# Designing an antibody Fv against a spider condensin protein

The target is the condensin complex subunit 1 C-terminal domain-containing protein from Araneus ventricosus.

Target sequence: MTITLFVLASRDTNIIVRKQIIQSLTNILETYPDNPKAQECWLKCVFPLVQDPENTVQAKVLGVVEEKFLQNMLSDRNEEREALFLLLEKLAHGEYLPYQRYLRKAFKCWQNEKKLK

Starting Fv, numbered sequentially along each chain: VH: EVQLQESGPSLVKPSQTLSLTCSVTGDSITFKELSWIRKFPGNKLEYMGYILFGGLTNYHPSLKSRISITRDTSKNQYYLQLNSVTTEDTATYYCASESGDVWGAGTTVTVSS VL: DIVLTQSPATLSVTPGDSVSLSCRASQSVSNDLHWYQQKSHESPRLLIKYASQLVSGIPSRFSGSGSGTDFTLSINSVETEDFGMYFCQQDYSYPDTFGGGTKLEIK

Predicted complex (target, then binder):
């Protein structure tokens, strides 16, 4: 799996390409939630797009981030909560500690839209 | 209406641990986040650290070895611990929401022998 | 750390004047720049978020502009209640940082 190609696709000027890579990498992560490479690709390529200048791309990313962080935390299924905790563990230390800023930004967007009760 | 209120000692001796509580009313903290900010004499503000839902924390690099931010969702409270304080830790301490739209009233802590 | 430099340090004005307060970042913070007001013995109050978004309940005489490294808070026709300290804050890159503040005082 070549992460460089995924990074390029996630920064493509074509909105359709950016949306397609968001969906593809999210699907890969859902299929292989404990695979470190799938986690890395999603965190490097999808997560930063919460700041994408195109509103429809940003909305798509916010939707998948909500699913991975909020919905999985509330889930009755152990595998969904465990998938969340694997991402949280990567964000807690090391190389992906700076990526917490994207979760912070998503959380602020959710509060503005009053999705958090 | 969400409200934040800091509490704790107003005087702490050097080398001791400063412990503050941020009590939250008007909403549950389960899916909330909180920051601790302090204001030094001379009006300088410092962002000390935060805690997000899920328990993720991050701390100012200059404080990382001696700071801890925690929470207790059953008590609806957040906590700040700052170890090994010196007179340079004398400040007004605030808890605030991550969005910055809700702040506590602040609590002034003096570190003095 | 991203340094935010506010100027002027003090701004003396008469009520009714219009003023602009500057905040410059040492590197780009995109639009992740927020403005706070703090009066004596009060907590900071958020005025503007994301460089230009007026917070609900804040008077429309307040506005913000800029992106990247150069940001401005404008007060159109200063009122007596507006005197106090003004801080910019960035949350683009951790650690979050505040500017040194601008004191708005009566002439």

All structures and binding outcomes here are computed predictions, not measurements.

## CDR-H2 and CDR-L1

Problem: Pick the word for the heavy-chain N58Y variant's predicted binding: stronger or weaker?

Solution: Much weaker, so the starting Fv remains the working design. N58, in CDR-H2, rests against target L97. With tyrosine there, the complex cannot be modelled reliably; the ring may be too bulky for this spot.

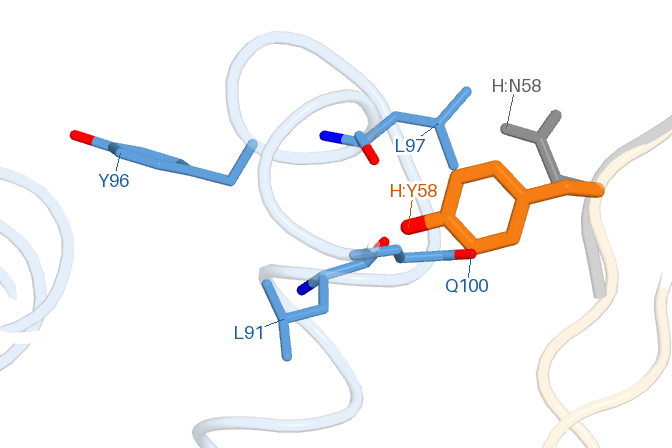
Heavy-chain N58Y laid onto the earlier pose, with the old side chain gray, the new one orange and target L91, Y96, L97 and Q100 blue. Here and below, any dashes link polar atoms that lie close in one sampled model; a bond that most other predictions lack is treated as absent in the text.

Problem: Is light-chain D32Q likely to be harmful to binding?

Solution: Yes, it is predicted to be very harmful. D32, in CDR-L1, forms a salt bridge with target K105. Glutamine is longer and uncharged, and the variant finds no dependable pose, plausibly because that charge pair is gone.

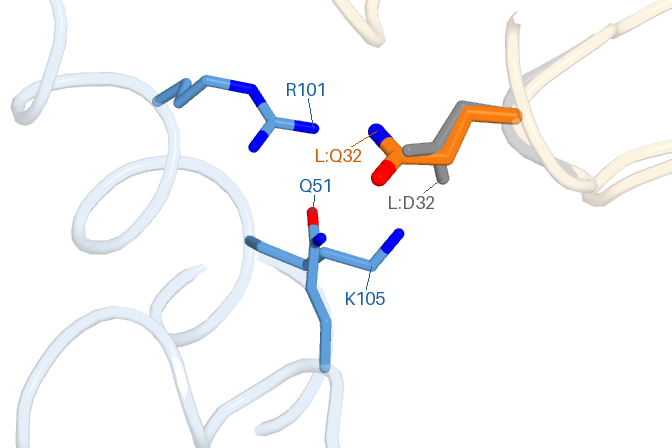
Light-chain D32Q laid onto the earlier pose, near target Q51, R101 and K105.

Problem: Do heavy-chain Y50E and G54D together impair binding?

Solution: Yes, computed binding is severely impaired. In CDR-H2, Y50 hydrogen-bonds to target Q100 and lies against Q100 and R104, while binder G54 grazes target M73 and L88. The variant's placement is uncertain. Losing the ring or putting a charge beside hydrophobic residues could each be responsible.

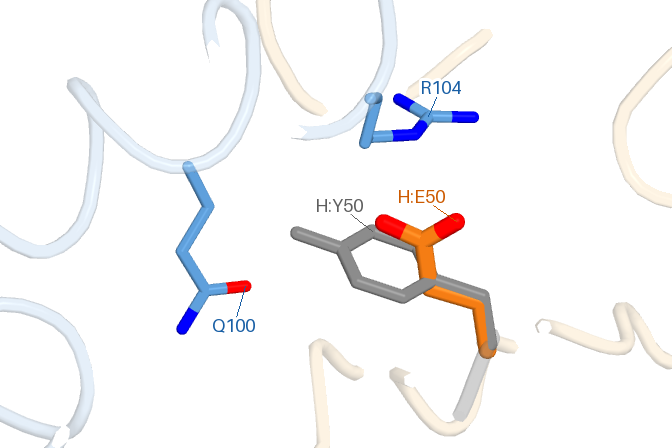
Heavy-chain Y50E laid onto the earlier pose, near target Q100 and R104.

Problem: Should the light-chain D32N variant be considered a downgrade from the working design?

Solution: Yes, a large predicted downgrade, again without a reliable pose. Asparagine nearly matches aspartate in shape but cannot form the salt bridge with target K105. Since both amides fare badly, the negative charge is probably what matters.

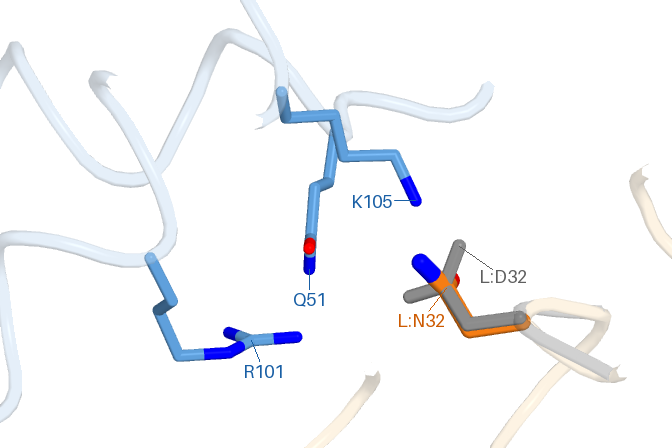
Light-chain D32N laid onto the earlier pose, near target Q51, R101 and K105.

Problem: Does the heavy-chain G54A variant show enhanced affinity over the working design?

Solution: Yes, predicted affinity is enhanced, and G54A joins the working design. Where glycine only skims target M73 and L88, alanine settles against L88, its methyl group probably filling a small hydrophobic gap. Elsewhere, heavy-chain E98 gains contact with target K108.

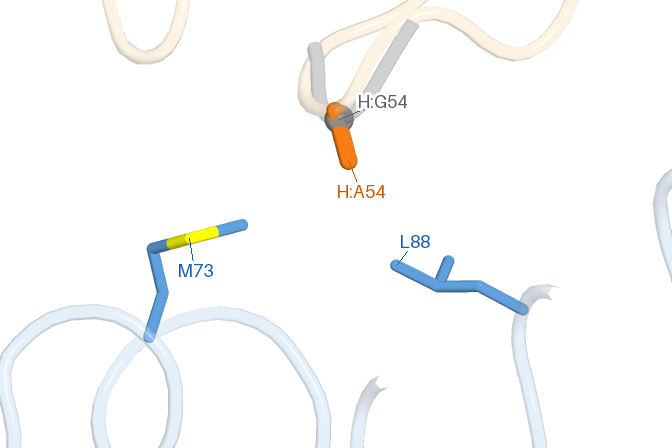
Heavy-chain G54A beside target M73 and L88.

## Around target R104 and F107

Problem: What happens to binding when the binder carries light-chain Q53G and D96L?

Solution: Binding is expected to deteriorate sharply. Q53, in CDR-L2, hydrogen-bonds to target N112, and D96, in CDR-L3, forms a salt bridge with target R104. Neither new residue can make the same bond, and no trustworthy pose emerges. This trial cannot separate the two losses.

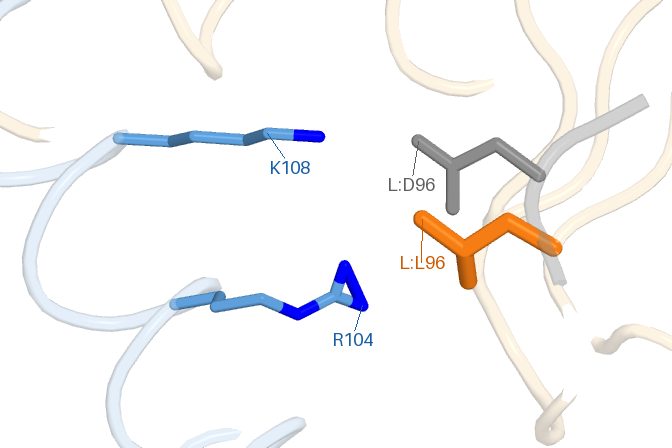
Light-chain D96L beside target R104 and K108.

Problem: Which word fits the heavy-chain F53V variant's modelled binding: stronger or weaker?

Solution: Weaker. F53 reaches from CDR-H2 into a hydrophobic patch formed by target F69, L70, M73, L103 and F107. Valine keeps only M73 and F107, which suggests that it has suitable chemistry but too little reach.

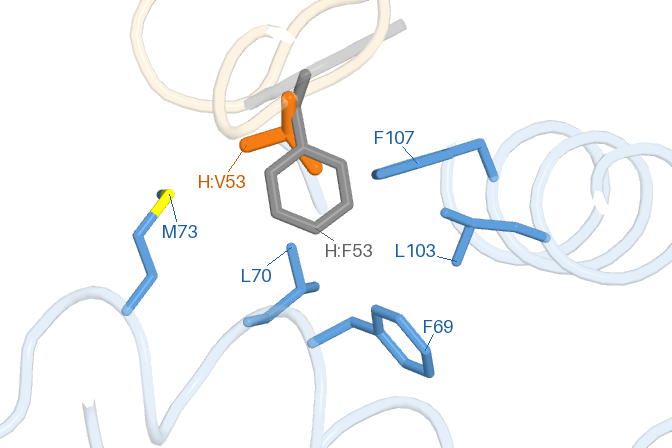
Heavy-chain F53V among target F69, L70, M73, L103 and F107.

Problem: Is heavy-chain Y50L likely to harm binding?

Solution: Yes, harm is predicted. Tyrosine offers a hydrogen bond to target Q100 and a flat surface to target R104, whereas leucine holds no lasting contact. Heavy-chain L52 picks up contact with target Q100, apparently too little to compensate.

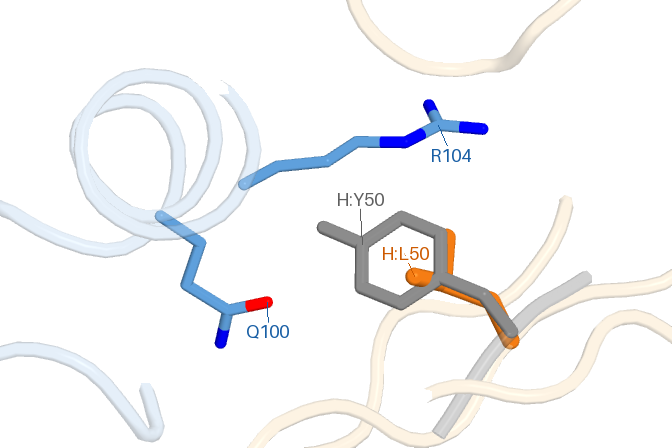
Heavy-chain Y50L beside target Q100 and R104.

## CDR-H3, CDR-L3 and CDR-H1

Problem: Does heavy-chain S99G impair binding to the target?

Solution: No, it improves predicted binding and is carried forward. Serine and glycine at this CDR-H3 position both merely brush target Q111, and heavy-chain E98 loses its packing and salt bridge with target K108. The contacts do not explain the gain, though glycine may let the loop adopt an easier backbone shape.

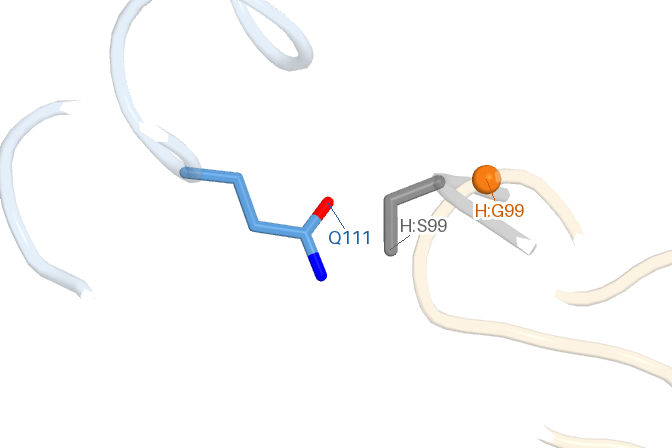
Heavy-chain S99G beside target Q111.

Problem: Should we regard light-chain Y94N as a downgrade from the working design?

Solution: Yes, a computed downgrade. Y94, in CDR-L3, only grazes target R104, and asparagine is similarly peripheral to target R101 and R104. Heavy-chain E33 and L56 even gain contact with target R104 and Q100, respectively, so the contacts leave the decline unexplained.

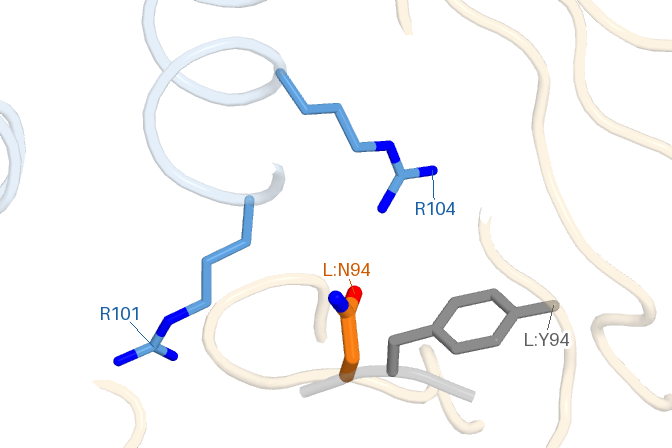
Light-chain Y94N beside target R101 and R104.

Problem: Does the variant with heavy-chain F31Y and E98Q show enhanced affinity?

Solution: No, predicted affinity is diminished. F31, in CDR-H1, lies against target L70, M73 and L74, and tyrosine loses L74. In CDR-H3, E98Q trades a hydrogen bond to target Q111 for packing against target F107 and K108. Either replacement could carry the cost.

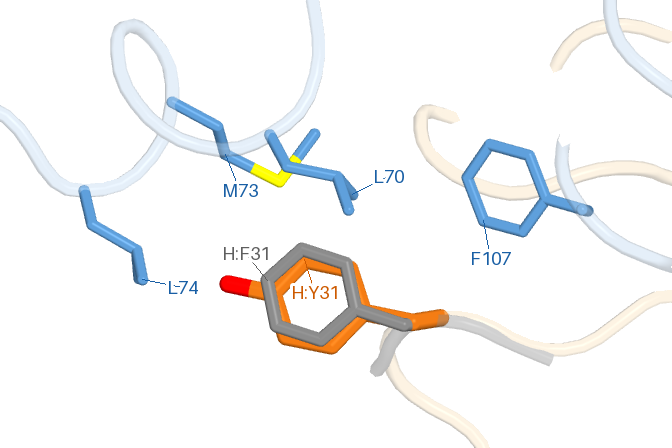
Heavy-chain F31Y among target L70, M73, L74 and F107.

## The heavy-chain face and its border with CDR-L3

Problem: What happens to binding when the binder carries heavy-chain L52F and T57Y?

Solution: Binding is predicted to improve, and both CDR-H2 replacements enter the working design. F52 meets target L103 and R104 as leucine does, but with a broader, flatter surface. Binder position 57 keeps its backbone hydrogen bond to target Q100, while heavy-chain F53 exchanges target L103 for L88. This trial alone cannot assign the credit.

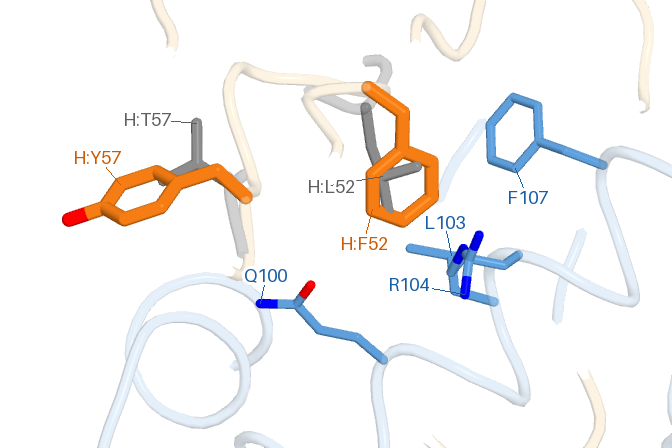
Heavy-chain L52F and T57Y near target Q100, L103, R104 and F107.

Problem: Choose the word for predicted binding after heavy-chain F52L: stronger or weaker?

Solution: Weaker. Leucine keeps target R104 but loses L103. Heavy-chain F53 shifts from target L88 back to L103, and heavy-chain F31 loses target F107. Because heavy-chain Y57 stays in place, this trial isolates a benefit from F52, whose ring may help organize the neighboring packing. The contribution of Y57 remains unknown.

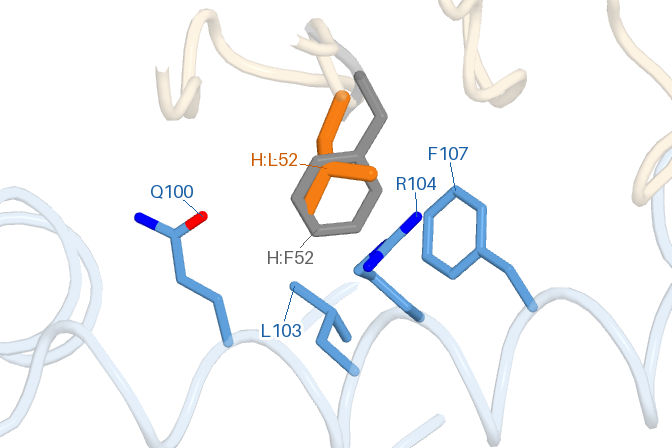
Heavy-chain F52L near target Q100, L103, R104 and F107.

Problem: Is heavy-chain F31L likely to be harmful to binding?

Solution: No, it is predicted to be about neutral, and the working design keeps F31. The ring rests on target L70 and F107, while leucine only skims those residues and target L116 and K117. Close packing at this position seems dispensable.

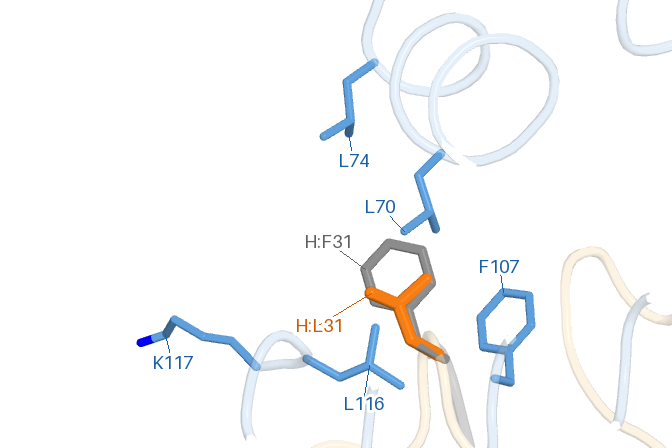
Heavy-chain F31L among target L70, L74, F107, L116 and K117.

Problem: Do heavy-chain N58D and light-chain Y94D impair binding?

Solution: Yes, modelled binding is greatly impaired. Light-chain D94 gains packing and a salt bridge with target R101, where tyrosine only brushes target R104. However, heavy-chain D58 gives up target L97 and scarcely reaches Q100, and heavy-chain Y50 loses its hydrogen bond to target Q100. Among other shifts, heavy-chain F31 moves from target L70 and F107 to M73. Neither replacement is isolated, but the new salt bridge seems outweighed by disruption elsewhere.

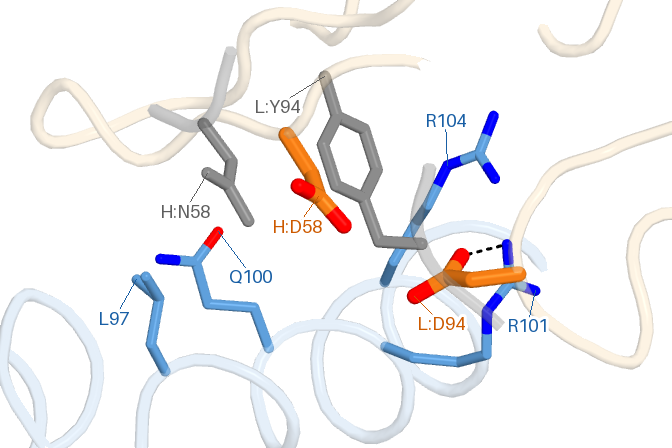
Light-chain Y94D and heavy-chain N58D near target L97, Q100, R101 and R104.

Problem: Should the variant with heavy-chain F31L and F52Y count as a downgrade?

Solution: Yes, a steep predicted downgrade. In the working design, F31 meets target L70 and F107, and F52 meets target L103 and R104; the variant cannot be placed with confidence. Since F31L alone is about neutral, suspicion falls on F52Y or the combination. The added hydroxyl may lack room or a hydrogen-bond partner.

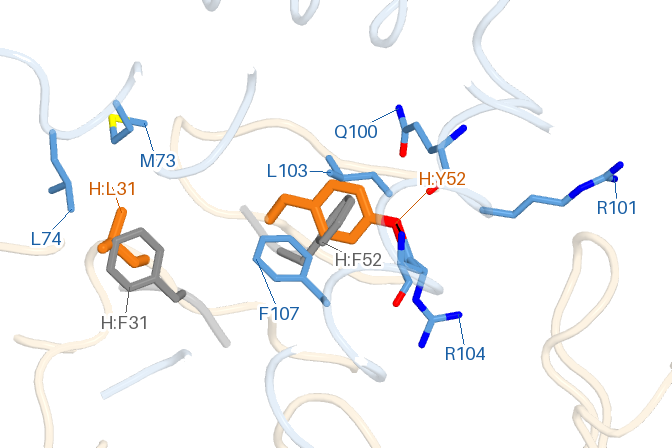
Heavy-chain F52Y and F31L near target M73, L74, L103, R104 and F107.

Problem: Does the heavy-chain F53L variant show enhanced affinity over the working design?

Solution: No, computed affinity is much diminished. Leucine retains target M73 and F107 but loses F69 and L88. Heavy-chain F52 gains target F107, yet the hydrogen bonds from heavy-chain Y57 to target Q100 and from heavy-chain E98 to target Q111 disappear. Like valine, leucine appears unable to fill the space the ring occupies.

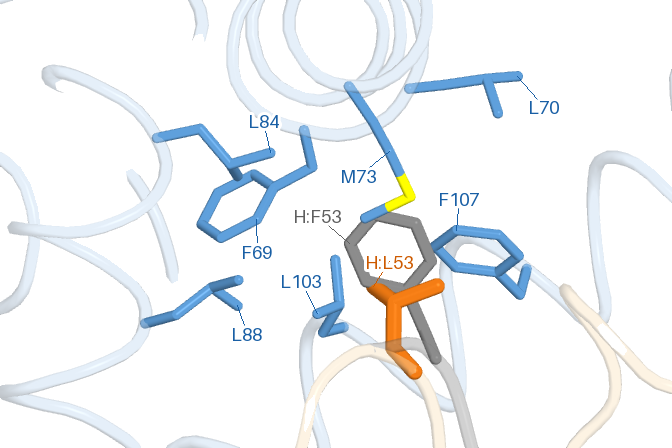
Heavy-chain F53L among target F69, M73, L88, L103 and F107.

Problem: What happens to binding when the binder carries heavy-chain Y50S?

Solution: Binding is expected to deteriorate greatly. Serine loses the hydrogen bond to target Q100 and hardly reaches R104. Heavy-chain L56 and N58 also lose target L91 and L97, respectively. A hydroxyl alone seems insufficient without the ring that positions it and supports the arginine.

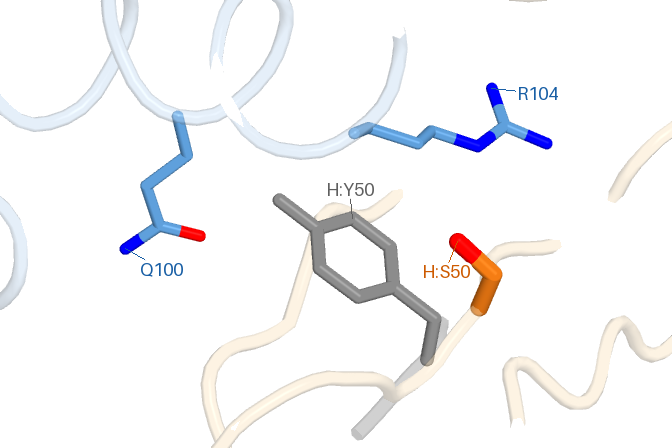
Heavy-chain Y50S beside target Q100 and R104.

## The whole interface

The best design carries heavy-chain L52F, G54A, T57Y and S99G, with the light chain unchanged. It is predicted to bind far better than the starting Fv, and its interface is modelled with confidence.

Final sequence: VH: EVQLQESGPSLVKPSQTLSLTCSVTGDSITFKELSWIRKFPGNKLEYMGYIFFAGLYNYHPSLKSRISITRDTSKNQYYLQLNSVTTEDTATYYCASEGGDVWGAGTTVTVSS VL: DIVLTQSPATLSVTPGDSVSLSCRASQSVSNDLHWYQQKSHESPRLLIKYASQLVSGIPSRFSGSGSGTDFTLSINSVETEDFGMYFCQQDYSYPDTFGGGTKLEIK

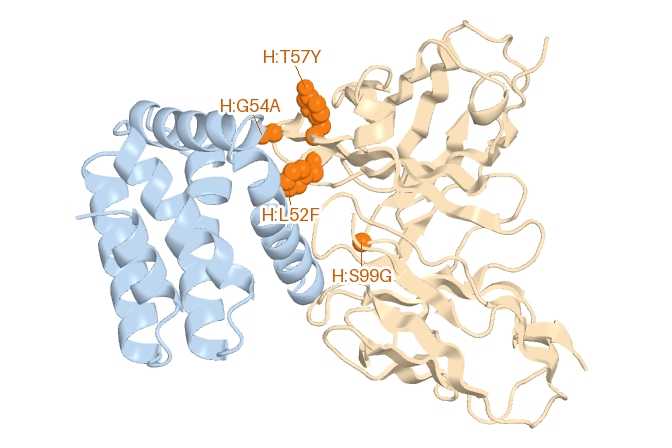
The final complex, with the target pale blue, the binder pale orange and the side chains that differ from the start as orange spheres.

What, then, does this target want? On its hydrophobic face, the predictions favor an aromatic CDR-H2. Heavy-chain F53 spans target F69, M73, L88 and F107, heavy-chain F52 covers target L103 and R104, and heavy-chain Y50 links target Q100 and R104. Beside them, alanine is preferred to glycine at heavy-chain 54, against target L88, and heavy-chain N58 is best kept against target L97. Glycine is favored at heavy-chain 99 for unclear reasons, while heavy-chain 31 accepts phenylalanine or leucine.

Along the target's basic stretch, the predictions favor retaining acidic partners, most clearly light-chain D32 for target K105. Light-chain D96 and heavy-chain E33 pair with target R104, and light-chain D91 with target K108, though none of these is tested alone.

The predictions argue against neutralizing light-chain D32, shrinking the rings at heavy-chain 50, 52 or 53, placing tyrosine at heavy-chain 58, or placing asparagine at light-chain 94. More tentatively, because the evidence comes from paired replacements, they also disfavor a hydroxyl on heavy-chain F52 and new acidic residues in CDR-H2, however positive the nearby target surface looks.